The target is the flagellar protein FliT from Rhodovibrio.

Target sequence: MTASSTDSAIDTRLDDLLAEARGIENALAAGHEQDATELETGIQNICTDIAALPRESARTYLPRLQDLTDALDRISGTMRGRLDGLSAELKQHGARKTAVRAYGKAGSTSSTPTGRR

Starting antibody Fv, numbered sequentially along each chain: VH: EVQLQESGPSLVKPSQTLSLTCSVTGDSITRVYWSWIRKFPGNKLEYMGYIKQSGSTYYHPSLKSRISITRDTSKNQYYLQLNSVTTEDTATYYCARSIVDYWGQGTSVTVSS VL: DIVLTQSPATLSVTPGDSVSLSCRASQSIVDYLHWYQQKSHESPRLLIKYASTLASGIPSRFSGSGSGTDFTLSINSVETEDFGMYFCQQRLGGYITFGGGTKLEIK

A model of the two together, with the target as the first chain:
Amino acid sequence: MTASSTDSAIDTRLDDLLAEARGIENALAAGHEQDATELETGIQNICTDIAALPRESARTYLPRLQDLTDALDRISGTMRGRLDGLSAELKQHGARKTAVRAYGKAGSTSSTPTGRR
Amino acid sequence: EVQLQESGPSLVKPSQTLSLTCSVTGDSITRVYWSWIRKFPGNKLEYMGYIKQSGSTYYHPSLKSRISITRDTSKNQYYLQLNSVTTEDTATYYCARSIVDYWGQGTSVTVSS
Amino acid sequence: DIVLTQSPATLSVTPGDSVSLSCRASQSIVDYLHWYQQKSHESPRLLIKYASTLASGIPSRFSGSGSGTDFTLSINSVETEDFGMYFCQQRLGGYITFGGGTKLEIK
């Protein structure tokens, strides 16, 4: 086992993940759908691997690791905001449909009282 | 030590598909991301896209309708396919490890009738 | 798209001179700016990561500085092997882009 001799692999993996996170973040800002599942798994894996390093070595990755987790937090916040907005729009649409149905039923002679409806 | 070597045709006719292979030695293509970049006449570099360990890809938006990056893990190779080429696709094509730390030798491709 | 503008386009120097190459981003890219060198008939190689971190195997005469929109690559006491093209790259915009390059040539 020579995990310490592959610090370049962790460094490179961190660079890849950070570039991917920024790419997802920008695509979301442009209104495109994104899937962050692989990114989240990759971040979990690299965190585990860094935590297994000697303390001095692990410390050298912390700034870039913090940047990566901050980017994931921003991605998650953007996705949550979209879900909240969609949920609010669906509630407004449902309430509008209910109001129209109630109003239409009260005022409409076609199809209203049937089987009701 | 990582080595990357591009291979493929040096001449492609307009409207055809450009197909390139990157052969990787000294590292597994399943450990990190792998990229394609091209350099146009006049020294302009364009990042084309990458392929991840899972086989998922990212493509530059201007190329998204024409580009495909694939791999064969058993051969430790990954591939570029660029459809419907024009003379504007004439460039030196590089494969590269990650986004990006090691570059291949580059292969010159001319699109001409 | 984040545009990277490199200046000057060409820089003519004598070996032993110290030089600085500029890369300016059209909007803040924090420190997500990387530098590459390409000598004649060679593949590009990574010099600097994240504005100021020297890549493995790169001589200490190379250094990088800057953040936000203005970045500088410095070469202390240029050697004959340093002549060639220098490119900056950004990775913050999600669309990885390169600058137009600076040619470092012998005076």

All structures and binding outcomes described here are computed predictions, not measurements.

## Mutant 1

Light-chain Y32→F with R91→D places predicted binding below that of the starting design. D91 forms a salt bridge with target R22, but F32, lacking a hydroxyl, loses the hydrogen bond to target D67 and packs against R22 instead of L18. The new charge pair apparently does not compensate.

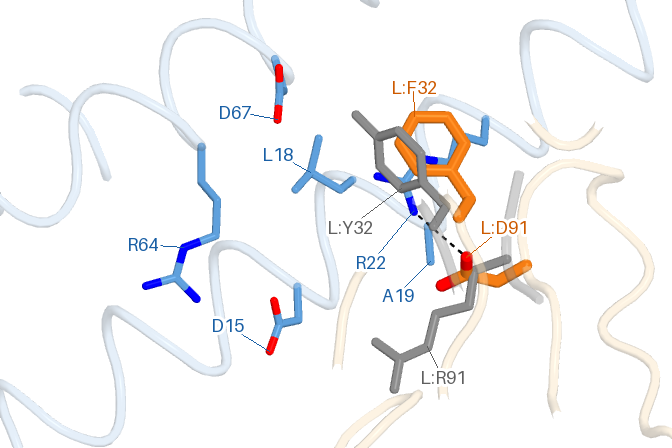
Light-chain Y32→F and R91→D near target L18, R22 and D67, with old side chains gray, new ones orange and target residues blue. Dashes in these pictures mark polar contacts in a single prediction; only those that persist from model to model count as bonds in the text.

## Mutant 2

The outcome of heavy-chain S56→T with light-chain G94→D is a large predicted loss of binding. No reliable pose emerges. Originally, S56 hydrogen-bonds to target E38, while G94 lies against target R22, G23 and N26, where a side chain may be hard to accommodate.

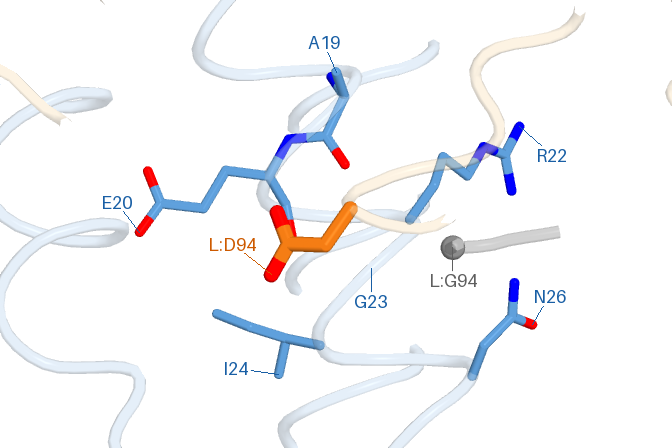
Light-chain G94→D overlaid on the earlier pose, near target R22, G23 and N26.

## Mutant 3

With heavy-chain S98→G and light-chain R91→W in place, predicted binding is stronger. G98 gives up a hydrogen bond to target D16, but W91 packs against target L18 and A19, whereas arginine only grazed the helix. This nonpolar patch plausibly prefers an uncharged partner, although the two effects are not separated. Both substitutions are carried forward.

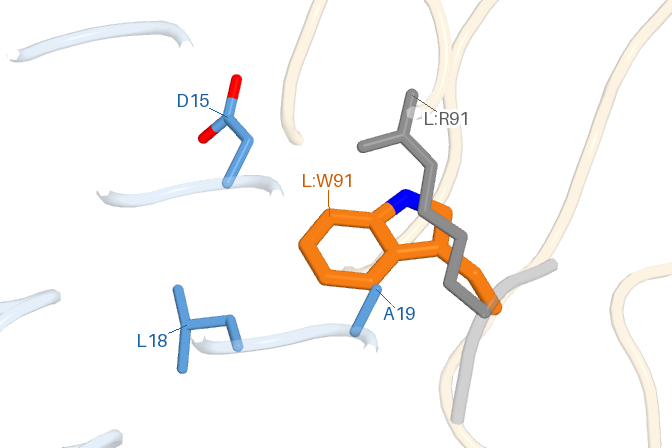
Light-chain R91→W beside target D15, L18 and A19.

## Mutant 4

The light-chain Y50→W and W91→M mutant is predicted to bind far more weakly than the best design so far. Y50 hydrogen-bonds to target D15 and packs against D15, L18 and R64. W50 contacts L18 and A19 instead, and M91 keeps only A19. Losing the polar anchor at D15 may contribute.

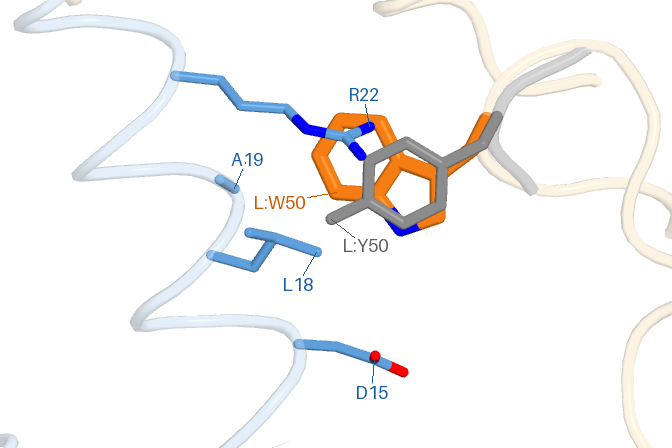
Light-chain Y50→W near target D15, L18 and A19, with the old binder overlaid on the new pose.

## Mutant 5

Heavy-chain R31→A with G98→K makes predicted binding much weaker. Both original residues contact the target only lightly, and the mutant has no dependable pose to explain the loss. One possibility is that lysine crowds the space beside target T12 and D16.

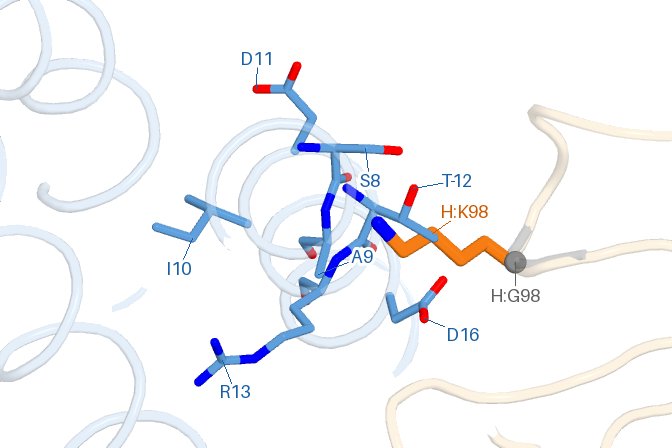
Heavy-chain G98→K overlaid on the earlier pose, near target T12 and D16.

## Mutant 6

Light-chain L92→Y ranks above the best design so far in predicted binding. Like leucine, the tyrosine packs against target R22, and it adds backbone hydrogen bonds with R22 and N26, although heavy-chain R97 loses its bond to target T12. An aromatic ring may suit arginine's long side chain and flat charged tip. Y92 is kept.

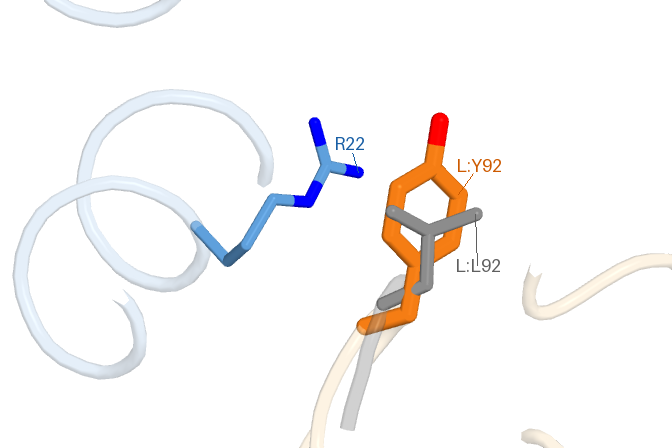
Light-chain L92→Y beside target R22.

## Mutant 7

The outcome of light-chain W91→I is no real change in predicted binding. Isoleucine retains contact with target A19 but not L18, while heavy-chain I99 gains a backbone hydrogen bond to target D16. A large ring thus seems dispensable here, though W91 stays for now.

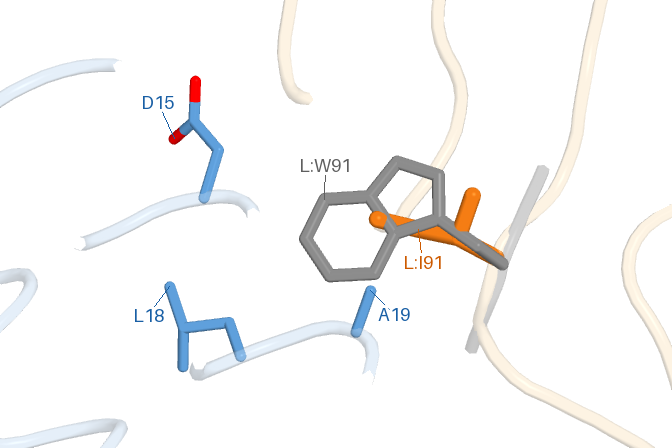
Light-chain W91→I beside target D15, L18 and A19.

## Mutant 8

With heavy-chain Y50→W and light-chain S56→K in place, predicted binding is about the same. W50 packs against target A19 and E20, more fully than tyrosine did, while K56 only brushes target D11. Heavy-chain R31 also approaches the like-charged target R13, possibly offsetting the added packing. Neither substitution is kept.

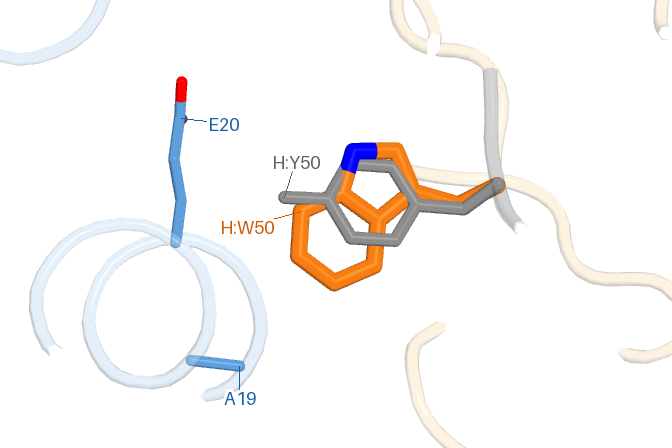
Heavy-chain Y50→W beside target A19 and E20.

## Mutant 9

The heavy-chain K52→I mutant has far weaker predicted binding than the best design so far. K52 forms salt bridges with both target E20 and E38, which isoleucine cannot do, and no credible pose is found. This single substitution suggests that the acidic pair needs a positive partner.

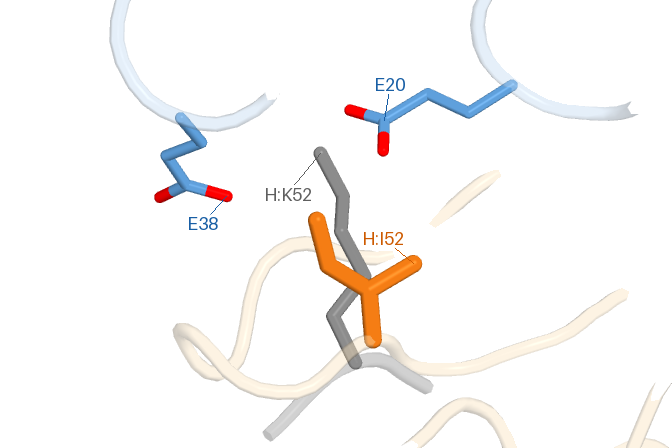
Heavy-chain K52→I overlaid on the earlier pose, near target E20 and E38.

## Mutant 10

Light-chain Y92→T with G93→Y sharply weakens predicted binding. T92 keeps the backbone hydrogen bond with target R22 but loses the packing there and the bond with target N26. Y93 packs against N26, yet neighboring G94 loses its own bond to that residue. Both the smaller side chain at 92 and an altered loop shape could contribute.

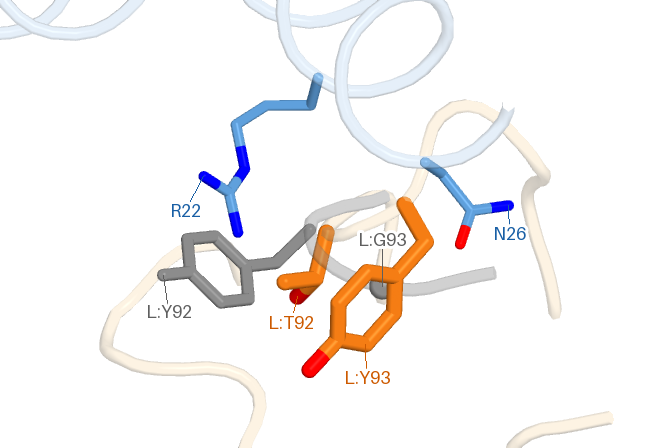
Light-chain Y92→T and G93→Y beside target R22 and N26.

## Mutant 11

Heavy-chain R97→Y with light-chain Y50→Q falls far below the best design so far in predicted binding. Y97 packs against target T12 as arginine did. Q50, however, holds none of the tyrosine's contacts with target D15, L18 and R64, and light-chain D31 loses its salt bridge to R64. Position 50 is the likelier cause, since flexible glutamine offers no flat packing surface.

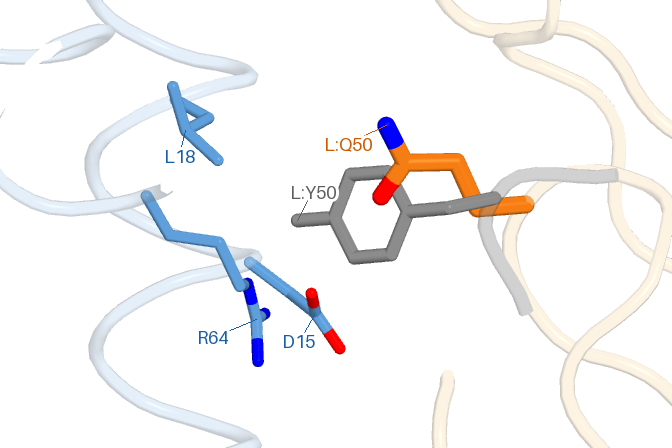
Light-chain Y50→Q near target D15, L18 and R64.

## Mutant 12

The outcome of light-chain Y50→H with W91→I is a predicted gain in binding. H50, a compact polar ring, preserves the hydrogen bond to target D15 and the packing against D15 and R64. I91 also packs against D15, and light-chain Y32 gains packing and a hydrogen bond with R64, although two backbone bonds to target N26 disappear. Because W91→I alone was neutral, the gain probably comes from histidine or from the pairing. Both are carried forward.

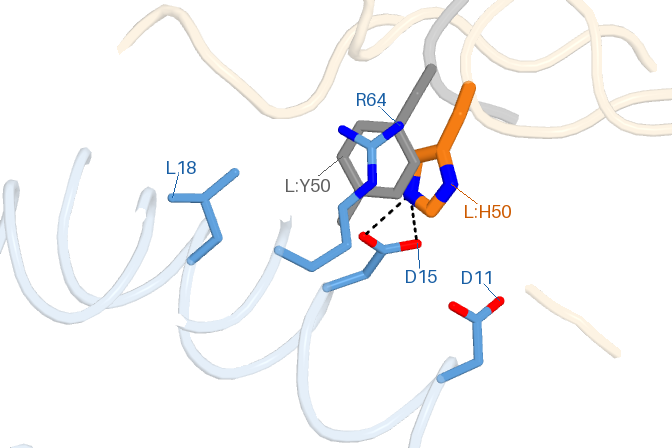
Light-chain Y50→H near target D15, L18 and R64.

## Mutant 13

With heavy-chain S56→T and light-chain I91→W in place, predicted binding is weaker. T56 keeps the hydrogen bond to target E38, and W91 adds packing against target L18 and A19. However, hydrogen bonds from heavy-chain I99 to target D16 and from light-chain Y32 to target R64 are lost. Isoleucine may fit better alongside H50, though a cost from threonine cannot be excluded.

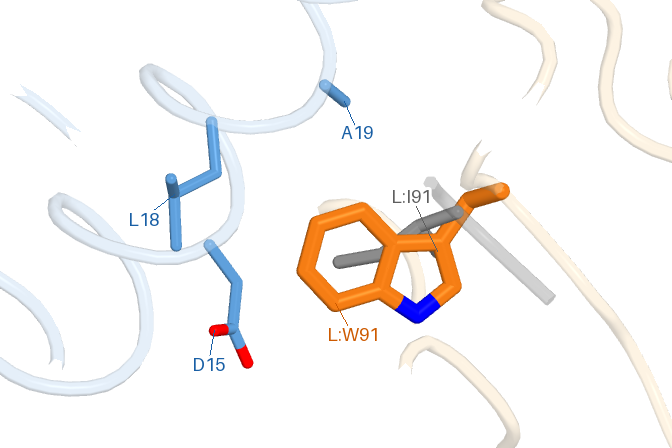
Light-chain I91→W beside target D15, L18 and A19.

## Mutant 14

The mutant combining heavy-chain S54→G and light-chain G94→L is predicted to bind much more weakly. G54 loses the hydrogen bond to target E38, and L94 packs against target G23 and A27. The pose shifts, and light-chain D31 and Y32 both lose contact with target R64. Together with mutant 2, this suggests little room at position 94, although neither mutant isolates it.

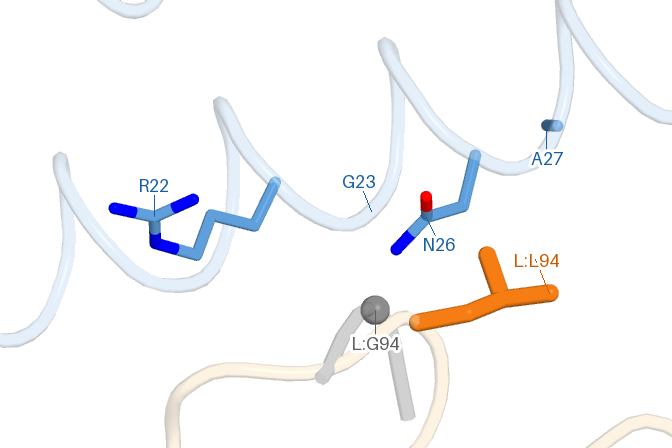
Light-chain G94→L near target G23, N26 and A27.

## Mutant 15

Heavy-chain S56→N with light-chain D31→S leaves predicted binding essentially unchanged. N56 keeps the hydrogen bond to target E38 and adds packing. S31 loses the salt bridge to target R64, which now hydrogen-bonds to light-chain H50 instead of Y32. These changes may offset one another, and neither substitution is kept.

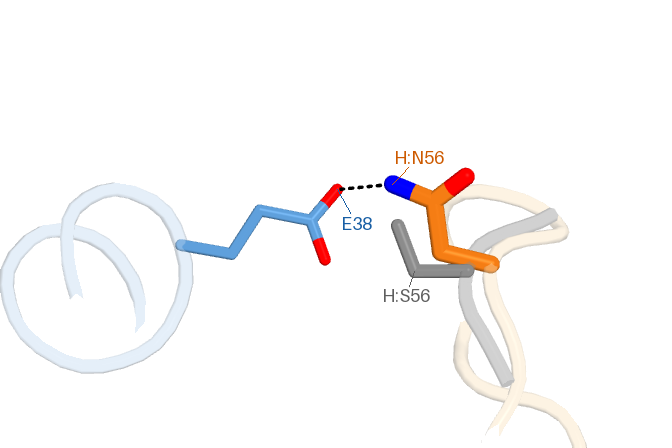
Heavy-chain S56→N beside target E38.

## What the target favors

The best design overall is mutant 12, with far stronger predicted binding than the start. It carries heavy-chain S98→G and light-chain Y50→H, R91→I and L92→Y.

Final sequence: VH: EVQLQESGPSLVKPSQTLSLTCSVTGDSITRVYWSWIRKFPGNKLEYMGYIKQSGSTYYHPSLKSRISITRDTSKNQYYLQLNSVTTEDTATYYCARGIVDYWGQGTSVTVSS VL: DIVLTQSPATLSVTPGDSVSLSCRASQSIVDYLHWYQQKSHESPRLLIKHASTLASGIPSRFSGSGSGTDFTLSINSVETEDFGMYFCQQIYGGYITFGGGTKLEIK

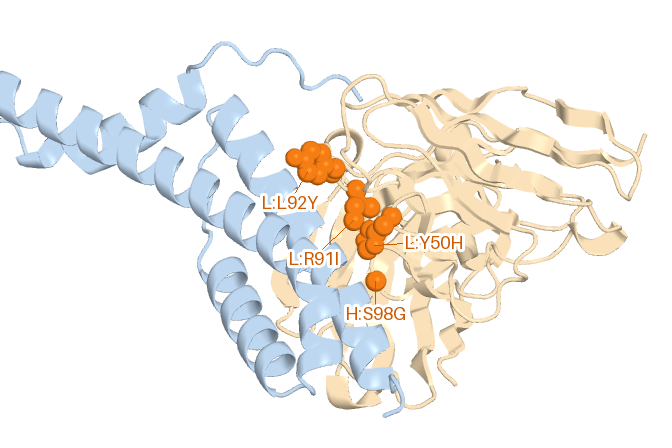
The final complex, with the target pale blue, the binder pale orange and side chains that differ from the start as orange spheres.

On the heavy chain, the predictions favor positive K52 between target E20 and E38, with small hydrogen-bond donors at 54 and 56. Y33 and I99 hold target D16, V32 and D101 contact target T12, and glycine is accommodated at 98.

On the light chain, they favor a ring at 50 that hydrogen-bonds to target D15 and packs against R64, best seen with histidine paired with hydrophobic I91. They also favor tyrosine at 32 to bond with target R64 and D67, and an aromatic residue at 92 against target R22.

The clearest change to avoid is replacing heavy-chain K52 with a nonpolar residue. Paired substitutions also argue, less directly, against tryptophan or glutamine at light-chain 50, and against larger residues in place of light-chain G93 and G94 or heavy-chain G98. Extra packing alone does not reliably improve predicted binding, particularly when existing polar contacts are lost.